Researcher: A methionine in a target loop lies beneath both contacting helices of this minibinder, with acidic residues nearby. The target is an IrrE N-terminal-like domain-containing protein from a marine sediment metagenome.

Target sequence: MKIKVPPTIKVLSHTYNVRFDTKDLVANGAMGLTRHLHQEIILDGVNVPPSELNQTFLHELLHIVERHFCLKLGDDDIDRISEGMAVVLFDNLGIELDWSGIKEE

Starting binder: QEQREAREELREFLKEEYRIFVELFAELRENGSEAVLEKLKEQREKLSKEYSELSPSVDDDDDDDDFRVSQRARYRRIQRIYDYFVKKAEQ

In silico complex, binder last:
């Protein structure tokens, strides 16, 4: 099942923009970044394999869920959960993410 | 004080390791996987060794609030990417 990744993600009343920006990530020493005040999800669409891009997207989505549903997961557990959910969603449920709608900035 | 310095050292190490990876991946895209395979293997081993030397001095007992910024997660991601490209190049 192929799902087009939307350029915006809405959680409750908050709308996060999804974009690729390798320069921003390198400058911040990050491999994926969620900026809550700017409402952005920033990913590396160039230097990572598709499987890692998909998993990192789950990781950043979990930061949004953690913040807005008042959870206390911690980033290490978020990474492990995103890895496990990637197995469930992408390897077992046959979900495929289509990144063609996400802009490089 | 010593823990603060160790945490900053680990953070800077992982930030630099991602920058090195970006450069290696540019070489991979330009020159193909055979040209960089040994560099990828060497850098993967170096990352693992240096992380294991740095992380104990930063404390592995419960996650410190200062490490909520994901140094362990950054390390795991970089290693997964190296593993992926080494496996792909060996096929």
């Amino acid at each position: 099942m192929k799902i087009k990744v939307p350029p915006t993600i809405k959680v409750l009343s908050h709308t996060y923009n999804v974009r690729f920006d390798t320069k921003d990530l390198v400058a911040n020493g990050a491999m994926g970044l969620t900026r809550h005040l700017h409402q952005e999800i920033i990913l590396d669409g160039v230097n990572v394999p598709p499987s890692e891009l998909n998993q990192t997207f789950l990781h950043e989505l979990l930061h949004i869920v953690e913040r807005h549903f008042c959870l206390k997961l911690g980033d290490d557990d978020i990474d492990r959960i995103s890895e496990g959910m990637a197995v469930v969603l992408f390897d077992n449920l046959g979900i495929e993410l289509d990144w063609s709608g996400i802009k490089e900035e | 004080q010593e823990q603060r310095e160790a945490r900053e050292e680990l953070r800077e190490f992982l930030k630099e390791e991602y920058r090195i990876f970006v450069e290696l991946f540019a070489e991979l895209r330009e020159n193909g996987s055979e040209a960089v395979l040994e560099k990828l293997k060497e850098q993967r081993e170096k990352l693992s060794k240096e992380y294991s030397e740095l992380s104990p001095s930063v404390d592995d007992d419960d996650d410190d609030d200062d490490f909520r910024v994901s140094q362990r997660a950054r390390y795991r991601r970089i290693q997964r990417i190296y593993d992926y490209f080494v496996k792909k190049a060996e096929q």

How does the binder sit?

Modeller: Its first helix covers target loops around Met31 and Asn47, and its third runs from Asp75 and Asp79 to Pro49. All structures and outcomes here come from computation, with nothing measured. Each step is compared with the reference, the best design so far.

Researcher: What does Tyr18→Gly do in the first helix?

Modeller: It ranks worse. The tyrosine rests on target Val26 and Met31 and hydrogen-bonds to Asp44. Glycine can do neither and tends to loosen helices, which may explain why no reliable pose emerges.

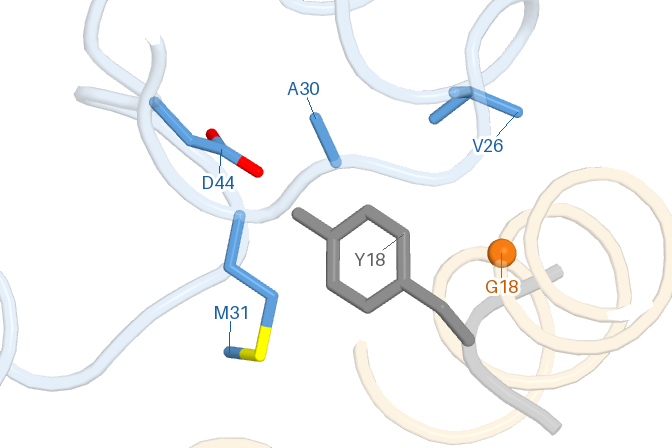
Tyr18→Gly near Val26, Met31 and Asp44, with the old side chain gray, the new orange and target residues blue. Throughout, dashed lines are the polar contacts of just the one model drawn; the discussion ignores those that don't recur across predictions.

Researcher: And Arg74→Leu, in the third helix?

Modeller: That is expected to hurt. Arginine donates a hydrogen bond to the backbone of target Gly29, which leucine's side chain cannot do. The variant's placement is uncertain.

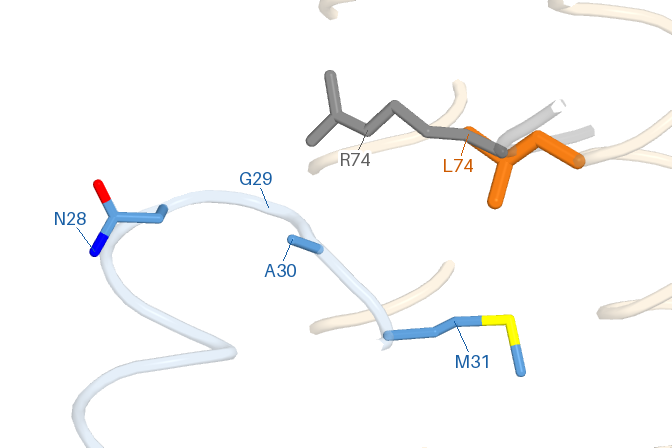
Arg74→Leu near target Gly29 and Met31.

Researcher: What about Phe21→Leu, in the first helix?

Modeller: It ranks worse, with no dependable pose. The phenylalanine lies against target Asn47. Leucine is also hydrophobic, but perhaps lacks the broad, flat face that suits this contact.

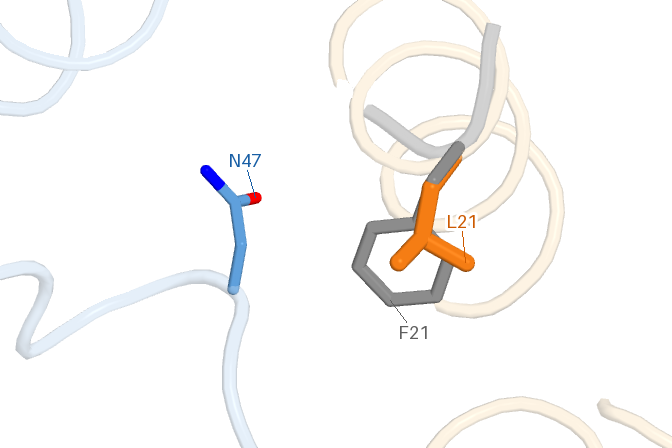
Phe21→Leu beside target Asn47.

Researcher: Further along, Arg29→Ile?

Modeller: The change is expected to hurt. Arginine hydrogen-bonds to target Asn47, whereas isoleucine is shorter and nonpolar. That could matter, though the docking becomes too uncertain to tell.

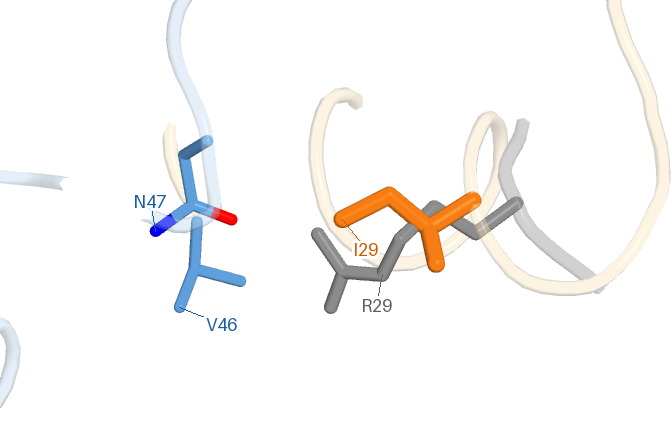
Arg29→Ile overlaid on the earlier pose, near target Val46 and Asn47.

Researcher: Take Arg72→Tyr with Ala73→Asn, in the third helix.

Modeller: The pair ranks worse and has no clear placement. Arg72 forms a salt bridge with target Asp76, and Ala73 sits against target Asp79. Tyrosine gives up the charge and asparagine adds polar bulk, so either could be responsible.

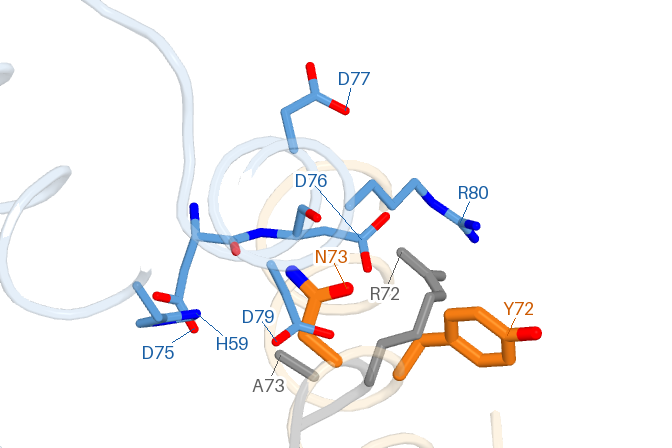
Arg72→Tyr and Ala73→Asn overlaid on the earlier pose, near target Asp76 and Asp79.

Researcher: How about Val22→Ala with Tyr84→Trp, one in each contacting helix?

Modeller: Together they rank better and become the reference. Valine leans on target Asn47, while alanine only grazes it and Val26. Tryptophan keeps tyrosine's contact with target Pro49, offering a larger aromatic face to the proline ring. Binder Phe25, Ser70 and Arg77 gain packing on target Val46, Asp76 and Thr56 respectively, though Arg77 loses its salt bridge to Glu60. Neither change can be credited alone.

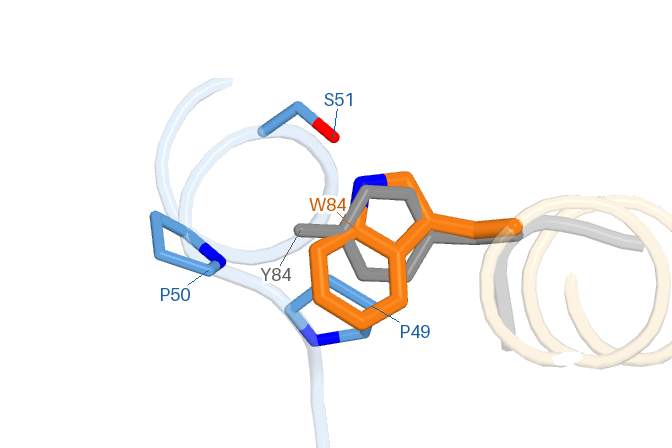
Tyr84→Trp beside target Pro49 and Pro50.

Researcher: What follows from Arg74→Tyr with Arg77→Asn, in the third helix?

Modeller: They rank far worse, without a trustworthy pose. Arg74 bonds to the target's Gly29 backbone. Arg77 lies over target Met31, hydrogen-bonds to Thr56 and pairs with Glu52 and Asp79. Removing both charges beside acidic residues is plausibly costly, but their shares cannot be separated.

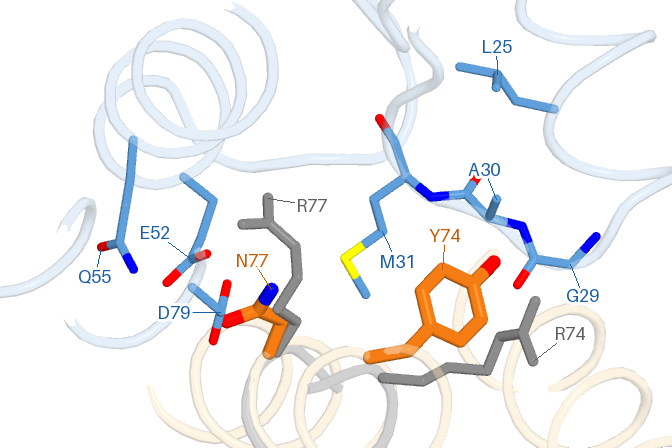
Arg74→Tyr and Arg77→Asn overlaid on the earlier pose, near target Gly29, Met31, Glu52 and Asp79.

Researcher: And Ala73→Lys?

Modeller: It is expected to hurt badly. Alanine sits against target Asp79, so a positive charge looks attractive, yet no convincing pose results. The contacts do not explain this; a nearby acid evidently does not guarantee a useful salt bridge.

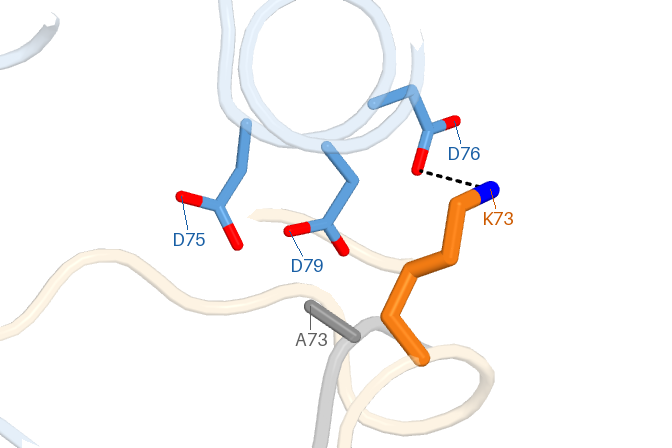
Ala73→Lys near target Asp75, Asp76 and Asp79.

Researcher: In the same helix, Arg68→Lys with Arg76→Gln?

Modeller: That combination ranks far worse, and its position is unresolved. Binder Arg68 pairs with target Glu66. Binder Arg76 pairs with target Asp76 and Asp79, despite lying near the target's positive Arg80. Lysine preserves charge and glutamine does not, making the latter a suspect, though this step cannot isolate it.

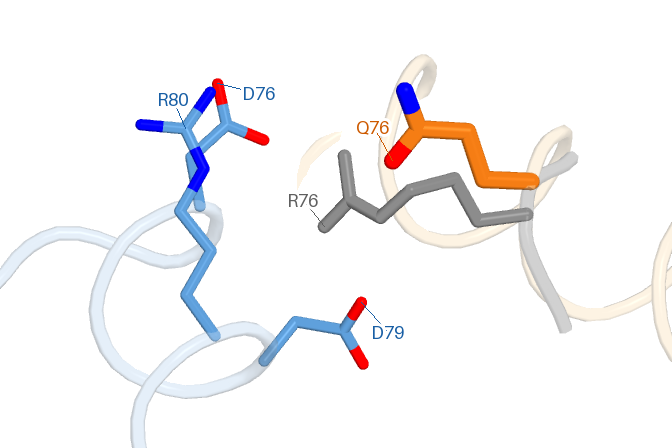
Arg76→Gln near target Asp76, Asp79 and Arg80.

Researcher: Back in the first helix, Phe25→Asn?

Modeller: This is expected to help greatly, and it becomes the reference. Phenylalanine simply rests on target Val46 and Asn47, whereas asparagine hydrogen-bonds to the Val46 backbone and to Asn47. A small amide seems to satisfy polar groups on this loop that the ring only covers. Binder Ala22 also settles against target Val26, while Arg77 loses packing on Thr56.

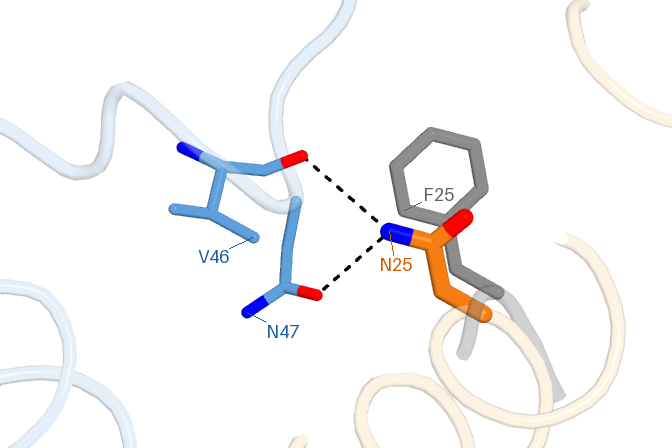
Phe25→Asn beside target Val46 and Asn47.

Researcher: What does Arg74→Lys do?

Modeller: It ranks worse. Lysine keeps both the charge and the bond to the target's Gly29 backbone, but the binder shifts. Its Arg19 gains a bond to the target's Val26 backbone, while Lys15, Tyr18 and Phe67 lose packing on target Asn28, Val26 and Leu33. Arginine's reach and broad tip may matter beyond that hydrogen bond.

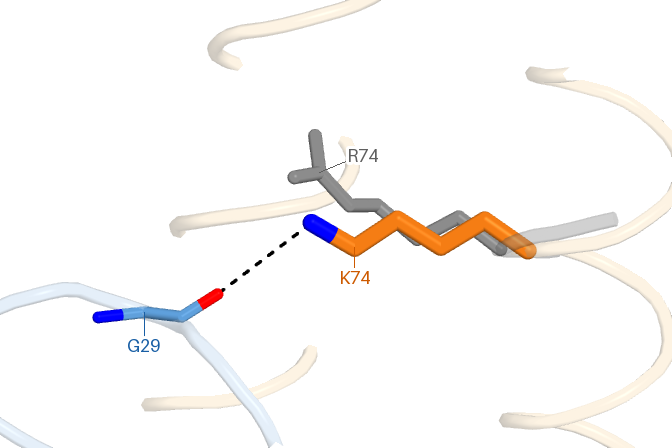
Arg74→Lys near target Gly29, with the old binder overlaid on the new pose.

Researcher: And Asp66→Glu with Arg76→Gln, in the third helix?

Modeller: They are expected to hurt considerably, and the docking is unreliable. Binder Asp66 has no persistent target contact, while Arg76 again gives up the charge that pairs with target Asp76 and Asp79. That recurring loss strengthens the suspicion, but the glutamine never appears alone.

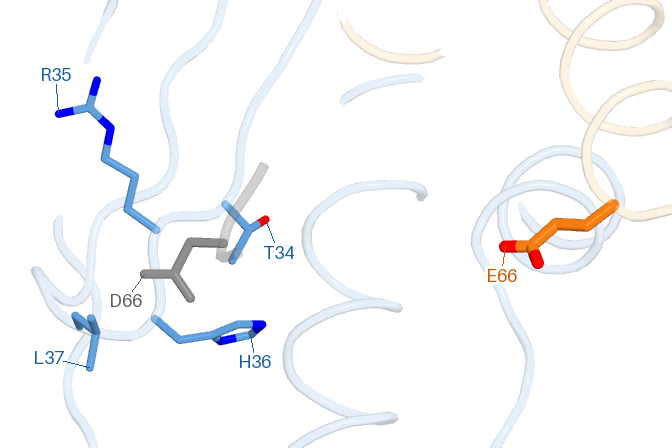
Asp66→Glu overlaid on the earlier pose, near target Arg35 and His36.

Researcher: Near that helix's end, Phe85→Ile?

Modeller: It ranks far worse. The ring lies on target Pro49, but isoleucine makes no lasting target contact. Binder Asn25 also loses its bond to the target's Val46 backbone, and binder Arg80 its packing on Glu52. The ring may brace this whole part of the interface.

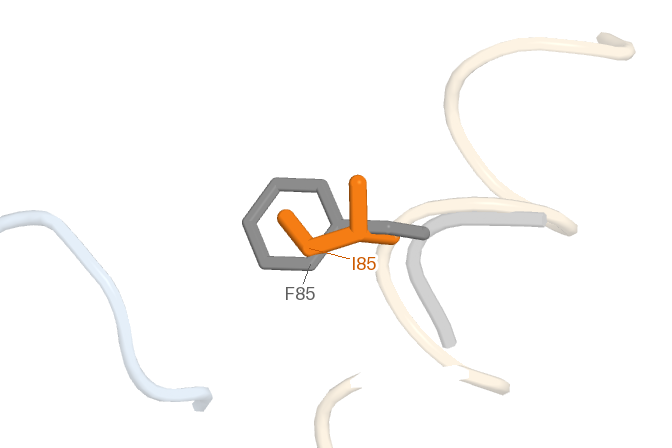
Phe85→Ile with the old binder overlaid on the new pose, and no target residue close enough to draw.

Researcher: How does Phe21→His fare?

Modeller: Expect it to hurt a great deal, with no settled pose. Histidine offers target Asn47 a ring, but a smaller, more polar one. Taken with leucine, this suggests the position needs both hydrophobicity and a broad face.

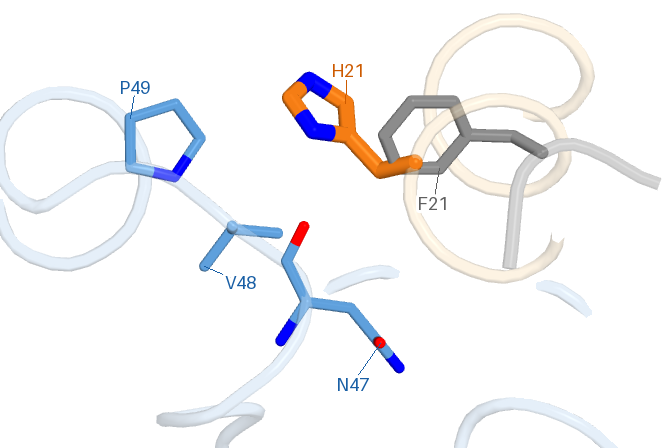
Phe21→His near target Asn47, Val48 and Pro49.

Researcher: What about Arg68→Glu with Ile78→Leu, in the third helix?

Modeller: The pair ranks far worse and cannot be placed with confidence. Glutamate puts a like charge where Arg68 pairs with target Glu66, and leucine reshapes a side chain resting on target Met31. Repulsion, poorer fit or both could contribute.

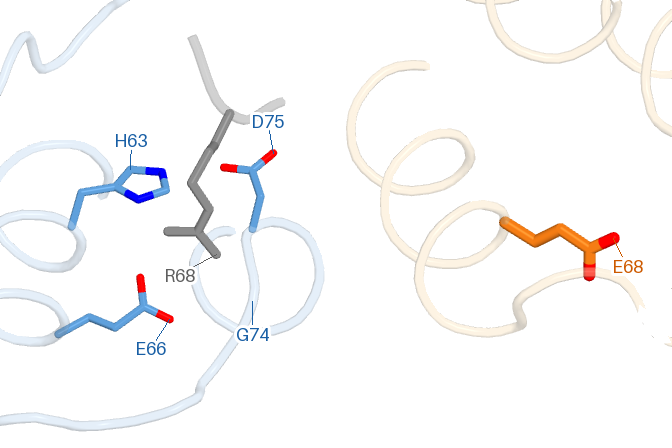
Arg68→Glu overlaid on the earlier pose, near target His63 and Glu66.

Researcher: And Tyr18→Gly with Phe21→Pro?

Modeller: These are expected to hurt severely, leaving no credible pose. Tyr18 now covers target Val26, Gly29, Ala30 and Met31 and bonds to Asp44, while Phe21 covers Asn47. Both rings disappear, and glycine and proline may also disrupt the first helix.

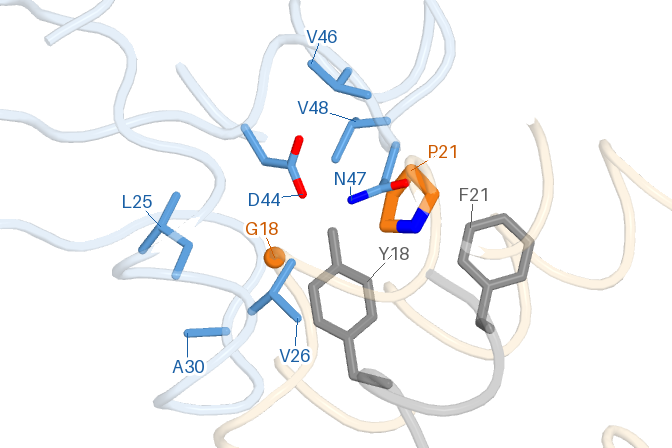
Tyr18→Gly and Phe21→Pro overlaid on the earlier pose, near target Val26, Asp44 and Asn47.

Researcher: In the third helix, Arg72→Asp?

Modeller: It ranks worse. The salt bridge to target Asp76 goes, and the new aspartate finds no stable partner, as might be expected facing another acid. The binder shifts, pairing its Asp66 with target Arg80 but losing packing on target Asn28, Val26 and Leu33.

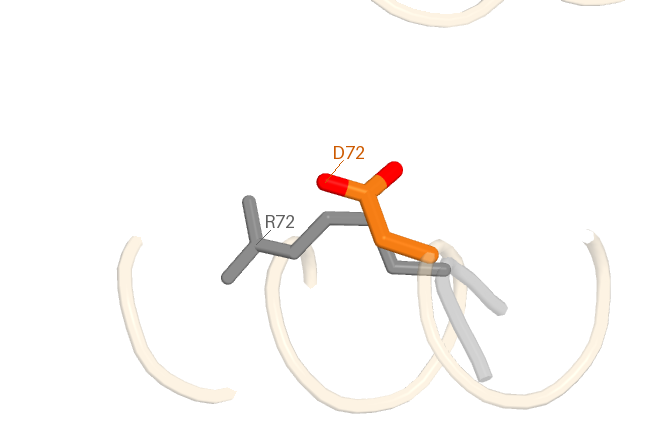
Arg72→Asp with the old binder overlaid on the new pose, and no target residue near enough to show.

Researcher: And Arg74→His?

Modeller: That ranks far worse. Histidine lies against target Met31 instead of bonding to the Gly29 backbone. The first helix gains some loop contacts, but its Tyr18 leaves target Gly29, Ala22 leaves Val26, and Asn25 loses its Val46 bond. Like the other replacements here, histidine probably cannot reproduce arginine's combination of reach, shape and charge.

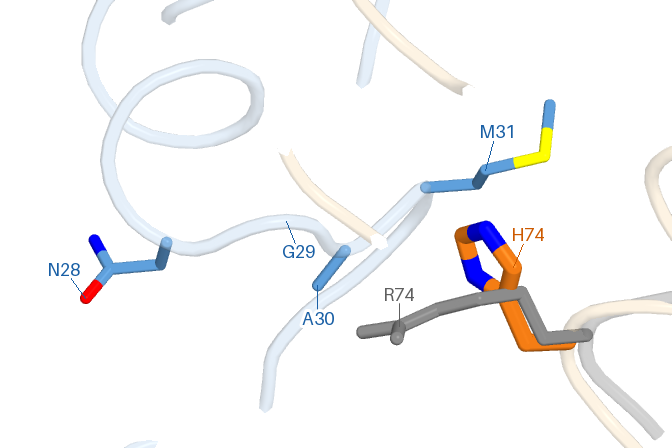
Arg74→His near target Gly29 and Met31.

Researcher: What does Ala73→Ile do?

Modeller: It is expected to help greatly and becomes the reference. Alanine touches target Asp79, whereas isoleucine, in a shifted pose, lies against target Arg80 and Glu83. Their side chains have hydrocarbon stems, which may suit a branched hydrophobic partner better than lysine or asparagine. Binder Tyr18, Arg29 and Asp66 gain packing on target Val48, Val46 and Asp76. Contacts with target Asn28 and Leu33 go, as does the salt bridge to Glu66.

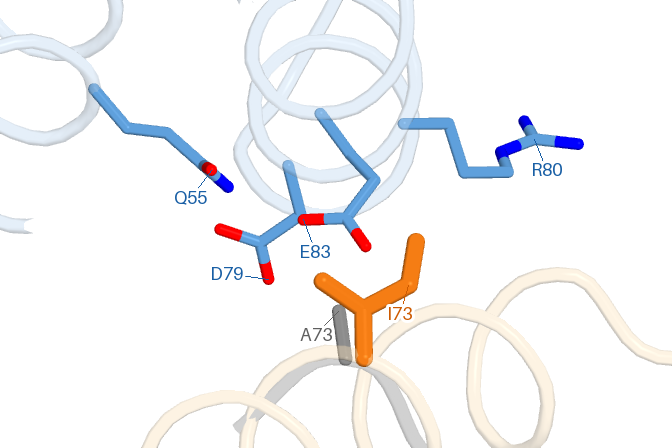
Ala73→Ile near target Asp79, Arg80 and Glu83, with the old binder overlaid on the new pose.

Researcher: Which design is best overall?

Modeller: The one carrying Val22→Ala, Phe25→Asn, Ala73→Ile and Tyr84→Trp. It ranks far better than the start, and its predicted interface is confident.

Final binder: QEQREAREELREFLKEEYRIFAELNAELRENGSEAVLEKLKEQREKLSKEYSELSPSVDDDDDDDDFRVSQRIRYRRIQRIYDWFVKKAEQ

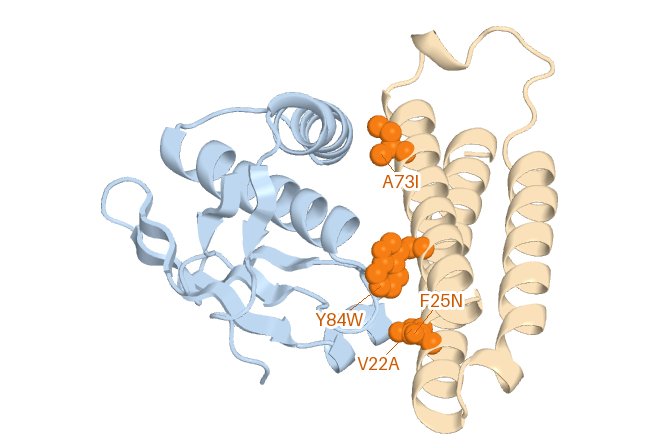
The final complex, with the target pale blue, the binder pale orange and side chains differing from the start as orange spheres.

Researcher: So what does this target want from a binder?

Modeller: Over the target loops, the predictions favor aromatic rings: binder Tyr18 against Met31 and bonded to Asp44, Phe21 against Asn47, and Phe85 against Pro49. Trp84 joins them on the prolines, though its benefit is not separated from that of Ala22. Position 25 favors a small amide that can bond to target Val46 and Asn47, and position 29 favors arginine over isoleucine.

Along the acidic face, they favor a branched hydrophobic residue at binder position 73 and arginine at 74, which in the final pose pairs with target Asp79. Binder Arg77 and Arg80 engage target Glu52, and Ile81 covers Met31 and Pro49, although none of those is varied alone.

The predictions argue against shrinking the rings, putting glycine or proline in the first helix, placing an acid at 72, or replacing Arg74 even with lysine. They also caution against adding positive charge just because the target is acidic: at binder position 73, hydrophobic packing is favored instead.